# Fitting an antibody to a RelE/ParE family toxin

The surface this antibody covers is a stretch of strands and loops, with exposed hydrophobic side chains, accessible backbone and a cluster of lysines and arginines. It belongs to a bacterial RelE/ParE family toxin from a type II toxin-antitoxin system.

Target sequence: MKKIRAVFYKTTGGIEPVREFLKEHSAPDKRIVGADIATVEFGWPIGMPTCKPLGEGLWEVRSNISDGRIVRIIFCIINGQMILLHGFIKKDRKTPKVDLDLAKHRKKELQ

Starting antibody Fv: VH: EVTLKESGPALVKPTQTLTLTCTFSGFSLSTEDIGVGWIRQPPGKALEWLANIWWNDSKSYNPSLKNRLTISKDTSKNQVVLTMTNMDPVDTATYYCARTYQLVPDVWGQGTMVTVSS VL: DIQMTQSPSSLSASVGDRVTITCLASEDIEDNVAWYQQKPGKAPKLLIYAADTLESGVPSRFSGSGSGTDYTLTISSLQPEDFATYYCQQYYTSPLTFGGGTKVEIK

Folding the sequences together gives this model.
Amino acid sequence: MKKIRAVFYKTTGGIEPVREFLKEHSAPDKRIVGADIATVEFGWPIGMPTCKPLGEGLWEVRSNISDGRIVRIIFCIINGQMILLHGFIKKDRKTPKVDLDLAKHRKKELQ
Amino acid sequence: EVTLKESGPALVKPTQTLTLTCTFSGFSLSTEDIGVGWIRQPPGKALEWLANIWWNDSKSYNPSLKNRLTISKDTSKNQVVLTMTNMDPVDTATYYCARTYQLVPDVWGQGTMVTVSS
Amino acid sequence: DIQMTQSPSSLSASVGDRVTITCLASEDIEDNVAWYQQKPGKAPKLLIYAADTLESGVPSRFSGSGSGTDYTLTISSLQPEDFATYYCQQYYTSPLTFGGGTKVEIK
């Protein structure tokens, strides 16, 4: 049984940014990301290496995909839902401020 | 206001089982990202994390003590219980419970001193 | 397990002094570090989390900095009530681990 259920954040215009971000990747890479999201859904709460707490109710799930890249998806948990707020690729270990601020903004809209 | 209070015996004999209860108020263990953990501190020494339990009944234990620890909760009573088996004089310490938010123990109880001796 | 090596183990300083305490993690913990103040006979009190974020109600003379493996707690102007032992703690991975503590004594 899933501990939490992943859902995509949706903008007021109906766009799901993380879904669109994932579409940019190959099928094998998407399977890796999907498997890591499922690991979070079934095993929550999980710390590193899979999830990083970012503070203010934000978390980041990480997936090692092709060519040494790391997909990072920032999410929050509201009413048992793992809401996927923002996806990006960076090789820096620290979450960039611009990506964190975007996720904070989207989380605030849901409240 | 968030508060936590530890209760249990002050004196335990070697080989006995210690049972500690954390009673808390000002938050519910049904809230996402919230857990309750236990940390101990031997007299004059550093802090050692023991275990954590989360709103969704997920549990984590210090692997060095895993075979001796059991953590459970009663959400309706706002209580978390830690059981530690086979107590030894080296386990003499102040035992704290603490609220954990996103893995950080952010609010601590006052602690309870447990002495293990014959 | 991630080891947190804290230095110095003790220090003496005067009221008004700038005090700096360091903590070295045995691996990159990506700012997942908290700092605590503990007065004798009392429970630890959270001062800082996420390396540099001040907990609500904590005086602004406390600040945190650092990245990677190297982290620092600074008290910009030491006050008499700051006499305490300070601990760093990583929450990057289980088990949670603490530094050995820094006892701050006021001359």

Every structure and effect described here comes from computation, not measurement. Each chain is numbered sequentially, and antibody residues are marked heavy or light. Each step mutates the incumbent, the best design so far, and is compared with it.

## Step 1

Heavy S58 in CDR-H2 hydrogen-bonds to target K3 and the W44 backbone and rests against P45. Light E30 in CDR-L1 forms salt bridges with target K52, R62 and R93. What does heavy S58->T + light E30->T do?

Result: Predicted affinity falls sharply, and the starting design remains the incumbent. No reliable bound arrangement emerges. Losing a negative charge among three positive ones is a plausible cause, but the two mutations cannot be separated here.

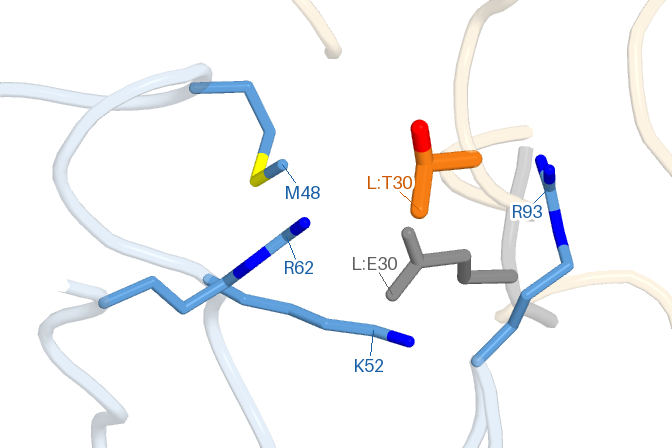
Light E30->T near target M48, K52, R62 and R93, with the old side chain gray, the new one orange and target residues blue. Only one of the repeated predictions is pictured each time, with dashes for its possible hydrogen bonds; the discussion ignores those that don't recur across predictions.

## Step 2

Heavy L103 in CDR-H3 lies against target P53 and W59. How does heavy L103->W fare?

Result: The variant is predicted to bind more tightly and becomes the incumbent. The tryptophan keeps target W59 and trades P53 for P45. Heavy W55 gains contact with target I4 and heavy N56 bonds to the target K3 backbone, while heavy S58 leaves target P45. The broad ring probably covers this hydrophobic patch more fully.

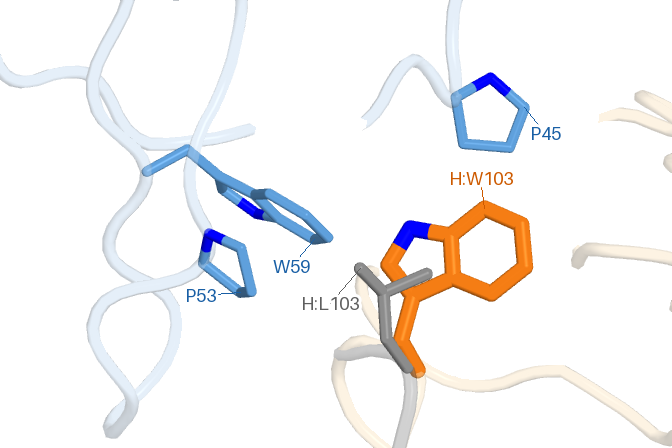
Heavy L103->W with target P45, P53 and W59.

## Step 3

Heavy E32 in CDR-H1 contacts target I77 and I78 and hydrogen-bonds to the N79 backbone. Light Y91 in CDR-L3 rests on target P53. What follows from heavy E32->Y + light Y91->W?

Result: The pair ranks far lower and is dropped. The antibody cannot be placed with confidence. Either larger side chain might crowd the interface, but this step cannot say which.

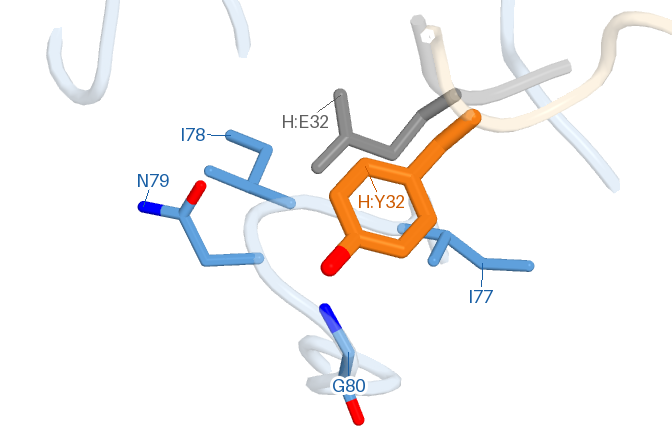
Heavy E32->Y with target I77, I78, N79 and G80.

## Step 4

Neither light E55 in CDR-L2 nor light S94 in CDR-L3 touches the target consistently. What is the effect of light E55->Q + light S94->Q?

Result: The modelled interface improves, and both mutations are carried forward. Light Q55 still has no lasting contact, whereas light Q94 hydrogen-bonds to the backbone of target G47. Glutamine's longer reach may explain the gain, although removing the charge at light position 55 could also contribute.

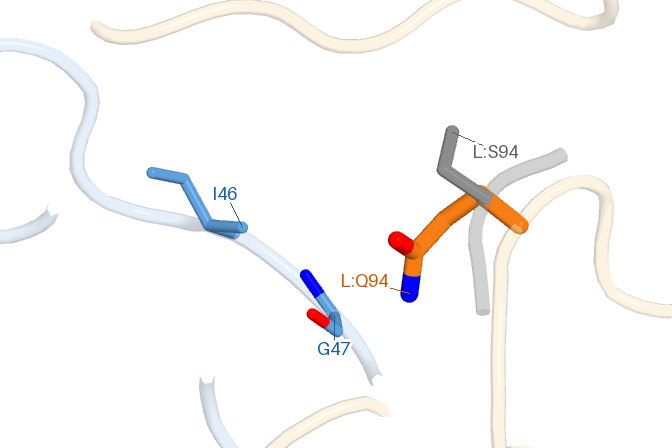
Light S94->Q beside target I46 and G47.

## Step 5

Light D28 in CDR-L1 lies against target R93 and forms a salt bridge with it. What happens with light D28->E?

Result: Predicted affinity is essentially unchanged, so the incumbent stays. The glutamate still touches target R93 but loses the salt bridge, suggesting that this particular charge pair adds little.

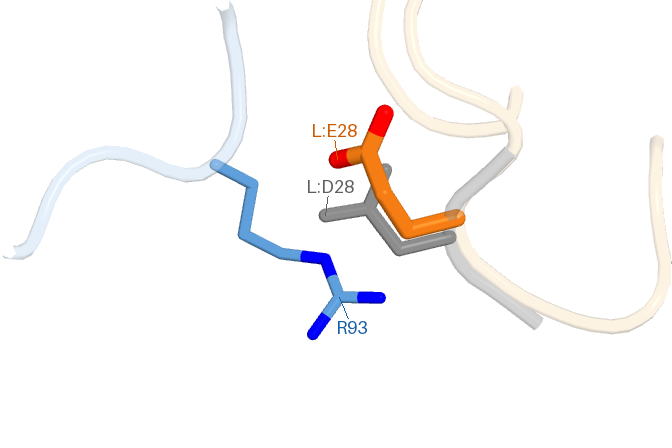
Light D28->E beside target R93.

## Step 6

Light Q94 hydrogen-bonds to the backbone of target G47. How does light Q94->L compare?

Result: This variant is predicted to bind more weakly and is set aside. Leucine makes no consistent contact, and the backbone bond between light Y92 and target M48 also disappears. A leucine side chain cannot hydrogen-bond, which supports the idea that glutamine's amide helps hold CDR-L3 against this target loop.

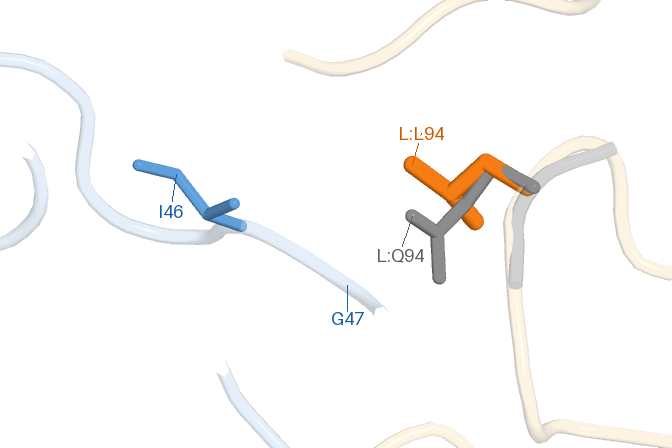
Light Q94->L beside target I46 and G47.

## Step 7

Light E30 pairs with target K52, R62 and R93, and its backbone also bonds to K52. What does light E30->D, with the same charge on a shorter side chain, do?

Result: Predicted affinity falls, and glutamate stays. Aspartate keeps the links to target K52 and R62 but touches R93 without a salt bridge. Light Q94 also loses its bond to target G47. Reach, as well as charge, appears to matter here.

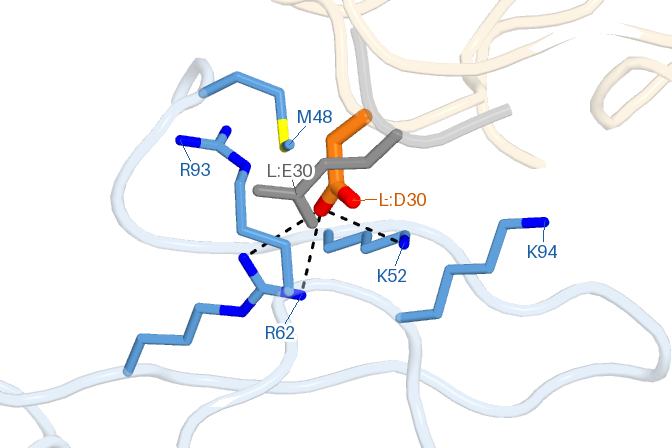
Light E30->D among target M48, K52, R62, R93 and K94.

## Step 8

Heavy N56 in CDR-H2 now only grazes target K3 and W44, while heavy Y101 in CDR-H3 hydrogen-bonds to the target G57 backbone. Where does heavy N56->L + heavy Y101->W rank?

Result: It ranks about level with the incumbent and is not adopted. Heavy L56 brushes target K3, I4 and G80, and heavy W101 exchanges the hydrogen bond for contact with target E56. Heavy E32, W55 and S58 also rearrange their contacts. The gains and losses may simply cancel.

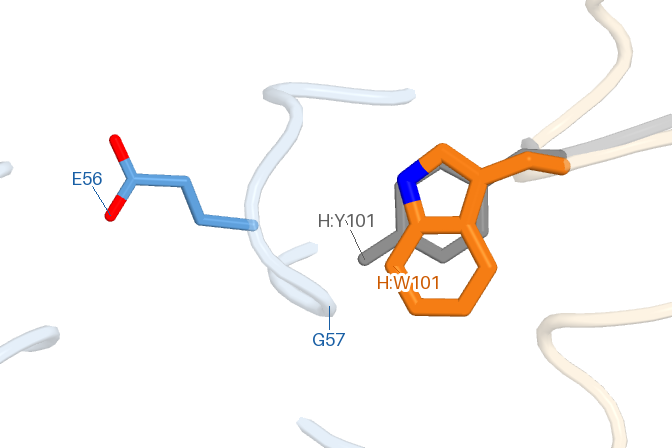
Heavy Y101->W with target E56 and G57.

## Step 9

Heavy W103 sits against target P45 and W59. What is expected of heavy W103->M?

Result: The mutation is expected to reduce affinity, so tryptophan is retained. Methionine touches the same two residues, but light Q94 loses its bond to target G47. Since leucine also ranks below tryptophan, a large, rigid ring seems to suit this patch better than an aliphatic chain.

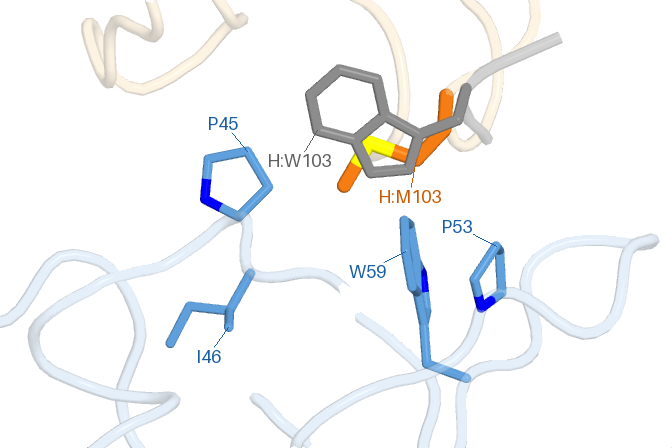
Heavy W103->M with target P45, I46, P53 and W59.

## Step 10

Besides making its salt bridges, light E30 lies along the side of target R93. How does light E30->L fare?

Result: The modelled interface deteriorates severely, and the incumbent stands. There is no trustworthy pose to inspect. Leucine offers comparable bulk without charge, so the likely cause is that the basic cluster loses its acidic partner.

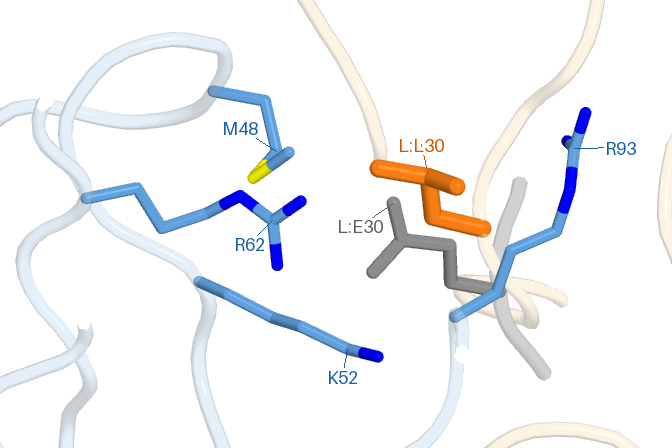
Light E30->L near target M48, K52, R62 and R93.

## Step 11

Heavy D33 in CDR-H1 hydrogen-bonds to target W59. What follows from heavy D33->L?

Result: The variant is predicted to bind much more weakly and is discarded. Leucine gives up the bond and settles against target I77, which heavy E32 no longer contacts. The bond from light Q94 to target G47 goes too. Despite its hydrophobic neighbours, this position seems to need a small hydrogen-bond acceptor for the target tryptophan's ring NH.

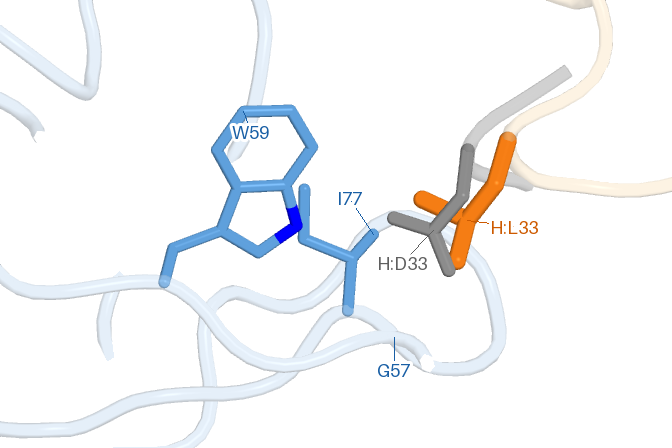
Heavy D33->L with target G57, W59 and I77.

## Step 12

Light D31 in CDR-L1 forms a salt bridge with target K94. What does light D31->P do?

Result: Predicted affinity falls steeply, and aspartate stays. The binding arrangement becomes uncertain. Proline both removes the charge and constrains the backbone next to light E30, and either effect could be responsible.

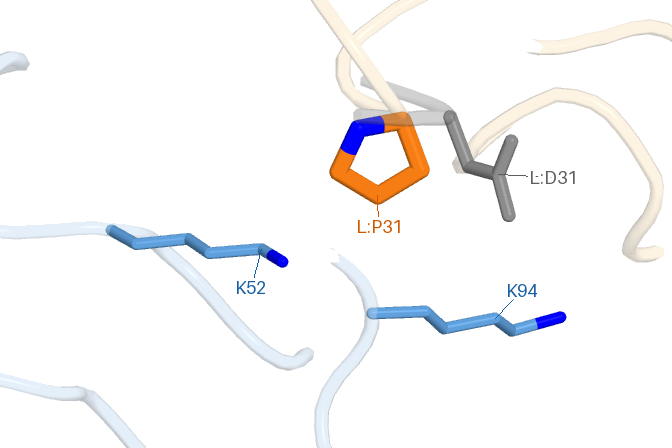
Light D31->P near target K52 and K94.

## Step 13

Heavy D33 bonds to target W59, and light E30 engages target K52, R62 and R93. Where does heavy D33->W + light E30->W rank?

Result: It ranks far lower, leaving the incumbent in place. No dependable complex is predicted. Bulky neutral rings replace two acids that already appear sensitive to change, though their shares of the loss are unknown.

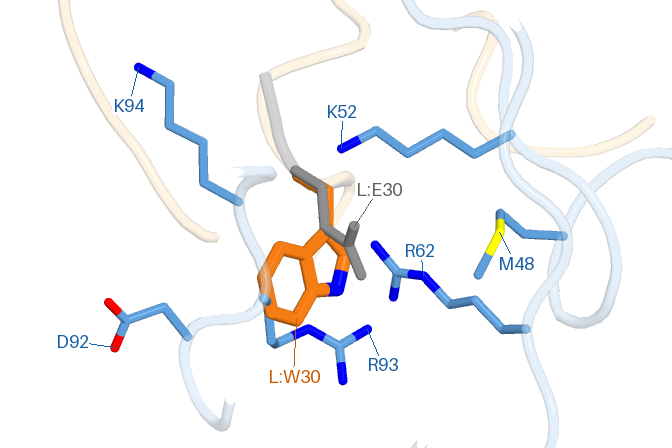
Light E30->W, laid onto the earlier design's pose, with target M48, K52, R62, D92, R93 and K94.

## Step 14

Light E30 extends its carboxylate toward target K52, R62 and R93. What happens when light E30->A leaves only a methyl group?

Result: Much weaker binding is predicted, and the mutation is rejected. Again the antibody has no well-defined placement. Alanine is unlikely to clash, so the missing acidic side chain is the simplest explanation shared by all the neutral replacements here.

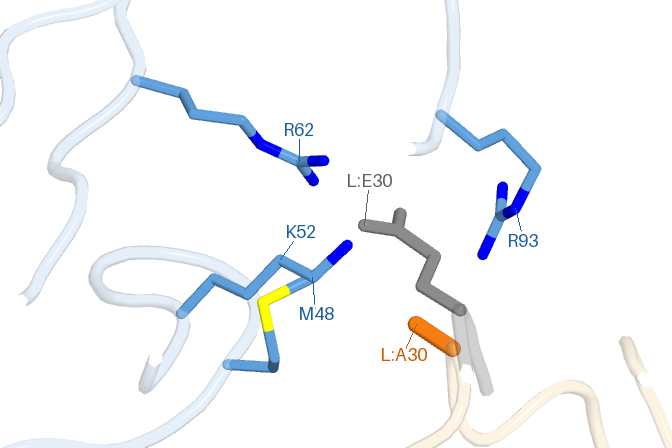
Light E30->A near target M48, K52, R62 and R93.

## Step 15

Light N32 in CDR-L1 makes only glancing contact with target K52 and P53. How does light N32->T compare?

Result: Predicted affinity rises, and this variant becomes the incumbent. Threonine fits against target K52. Its branched side chain probably offers a better surface to the hydrocarbon part of that lysine.

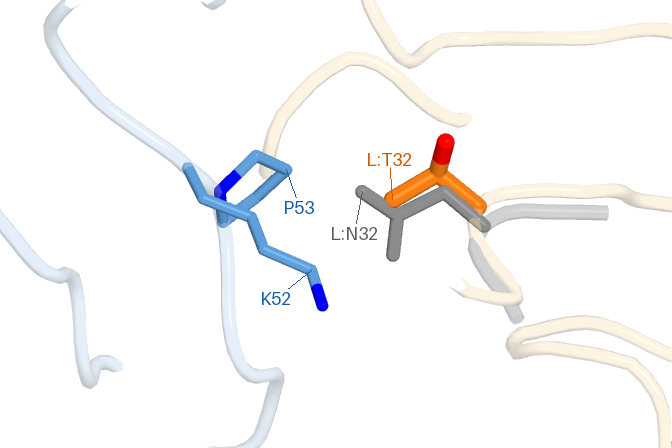
Light N32->T with target K52 and P53.

## Step 16

Light Y92 in CDR-L3 rests against target M48, and their backbones share a hydrogen bond. What is the effect of light Y92->D?

Result: The modelled interface deteriorates greatly, so tyrosine is kept. Aspartate preserves both contacts, although neighbouring light T93 loses its bond to the target M48 backbone. That alone hardly explains so large a drop. A small charged group may be a poor substitute for an aromatic ring against methionine.

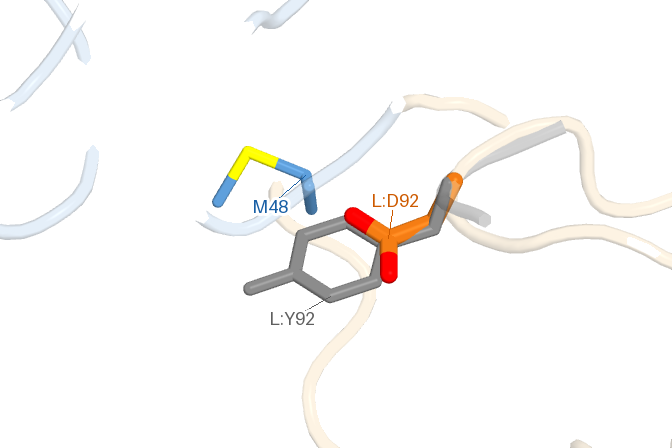
Light Y92->D beside target M48.

## Step 17

Heavy E32 touches target I77 and hydrogen-bonds to the N79 backbone. What does heavy E32->Y do on its own?

Result: It is expected to reduce affinity and is not carried forward. Tyrosine spreads across target I77, I78, N79 and G80 but loses the hydrogen bond, and the wider contact apparently does not compensate. The loss is smaller than in step 3, hinting that light Y91->W also hurt there, although the incumbent has since changed.

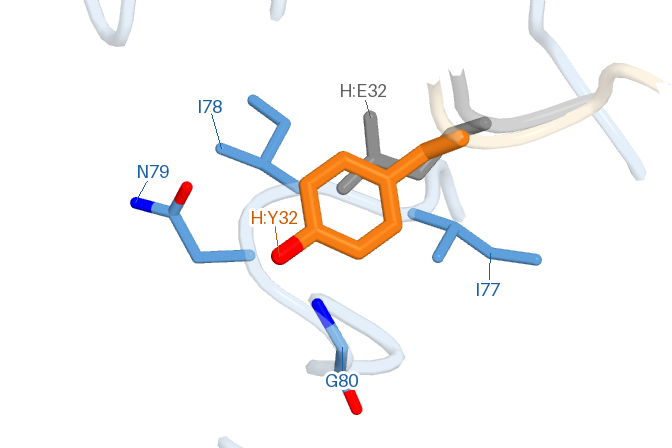
Heavy E32->Y with target I77, I78, N79 and G80.

## The final design

The best design overall is the incumbent from step 15, which ranks far higher than the start in predicted affinity. It carries heavy L103->W + light N32->T + light E55->Q + light S94->Q.

Final sequence: VH: EVTLKESGPALVKPTQTLTLTCTFSGFSLSTEDIGVGWIRQPPGKALEWLANIWWNDSKSYNPSLKNRLTISKDTSKNQVVLTMTNMDPVDTATYYCARTYQWVPDVWGQGTMVTVSS VL: DIQMTQSPSSLSASVGDRVTITCLASEDIEDTVAWYQQKPGKAPKLLIYAADTLQSGVPSRFSGSGSGTDYTLTISSLQPEDFATYYCQQYYTQPLTFGGGTKVEIK

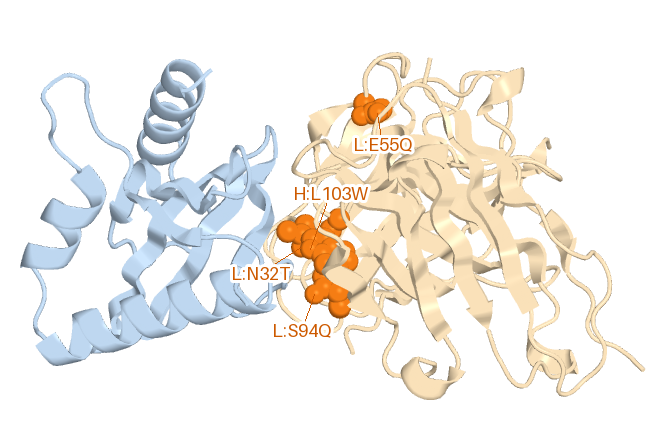
The whole final complex, with the target pale blue, the antibody pale orange and side chains that differ from the start as orange spheres.

## What this target wants

At the basic cluster, the predictions favor acids in CDR-L1. Light E30 is the clearest case: it pairs with target K52 and R62 in the final model, where it touches R93 without a salt bridge. Aspartate there ranks lower, and neutral residues far lower. Light D31 supplies a partner for target K94, and compact light T32 fits against target K52. Light position 28 accepts either acid.

On the hydrophobic surfaces, the predictions favor aromatic rings, with heavy W103 over target P45 and W59, and light Y92 against target M48. Around them, they favor polar side chains that reach specific partners: heavy D33 for target W59, heavy E32 for the target N79 backbone, and light Q94 for the target G47 backbone. Heavy Q102 bonds to the target backbone from G55 to L58, and heavy W54 and W55 cover target P45 and W44, but no step tests these three.

The modelled results argue against neutralizing light E30, placing proline at light position 31, shrinking heavy W103 or putting an acid in place of light Y92. They also argue against exchanging the hydrogen bonds of heavy E32, heavy D33 or light Q94 for hydrophobic bulk, even when the new side chain touches more of the target.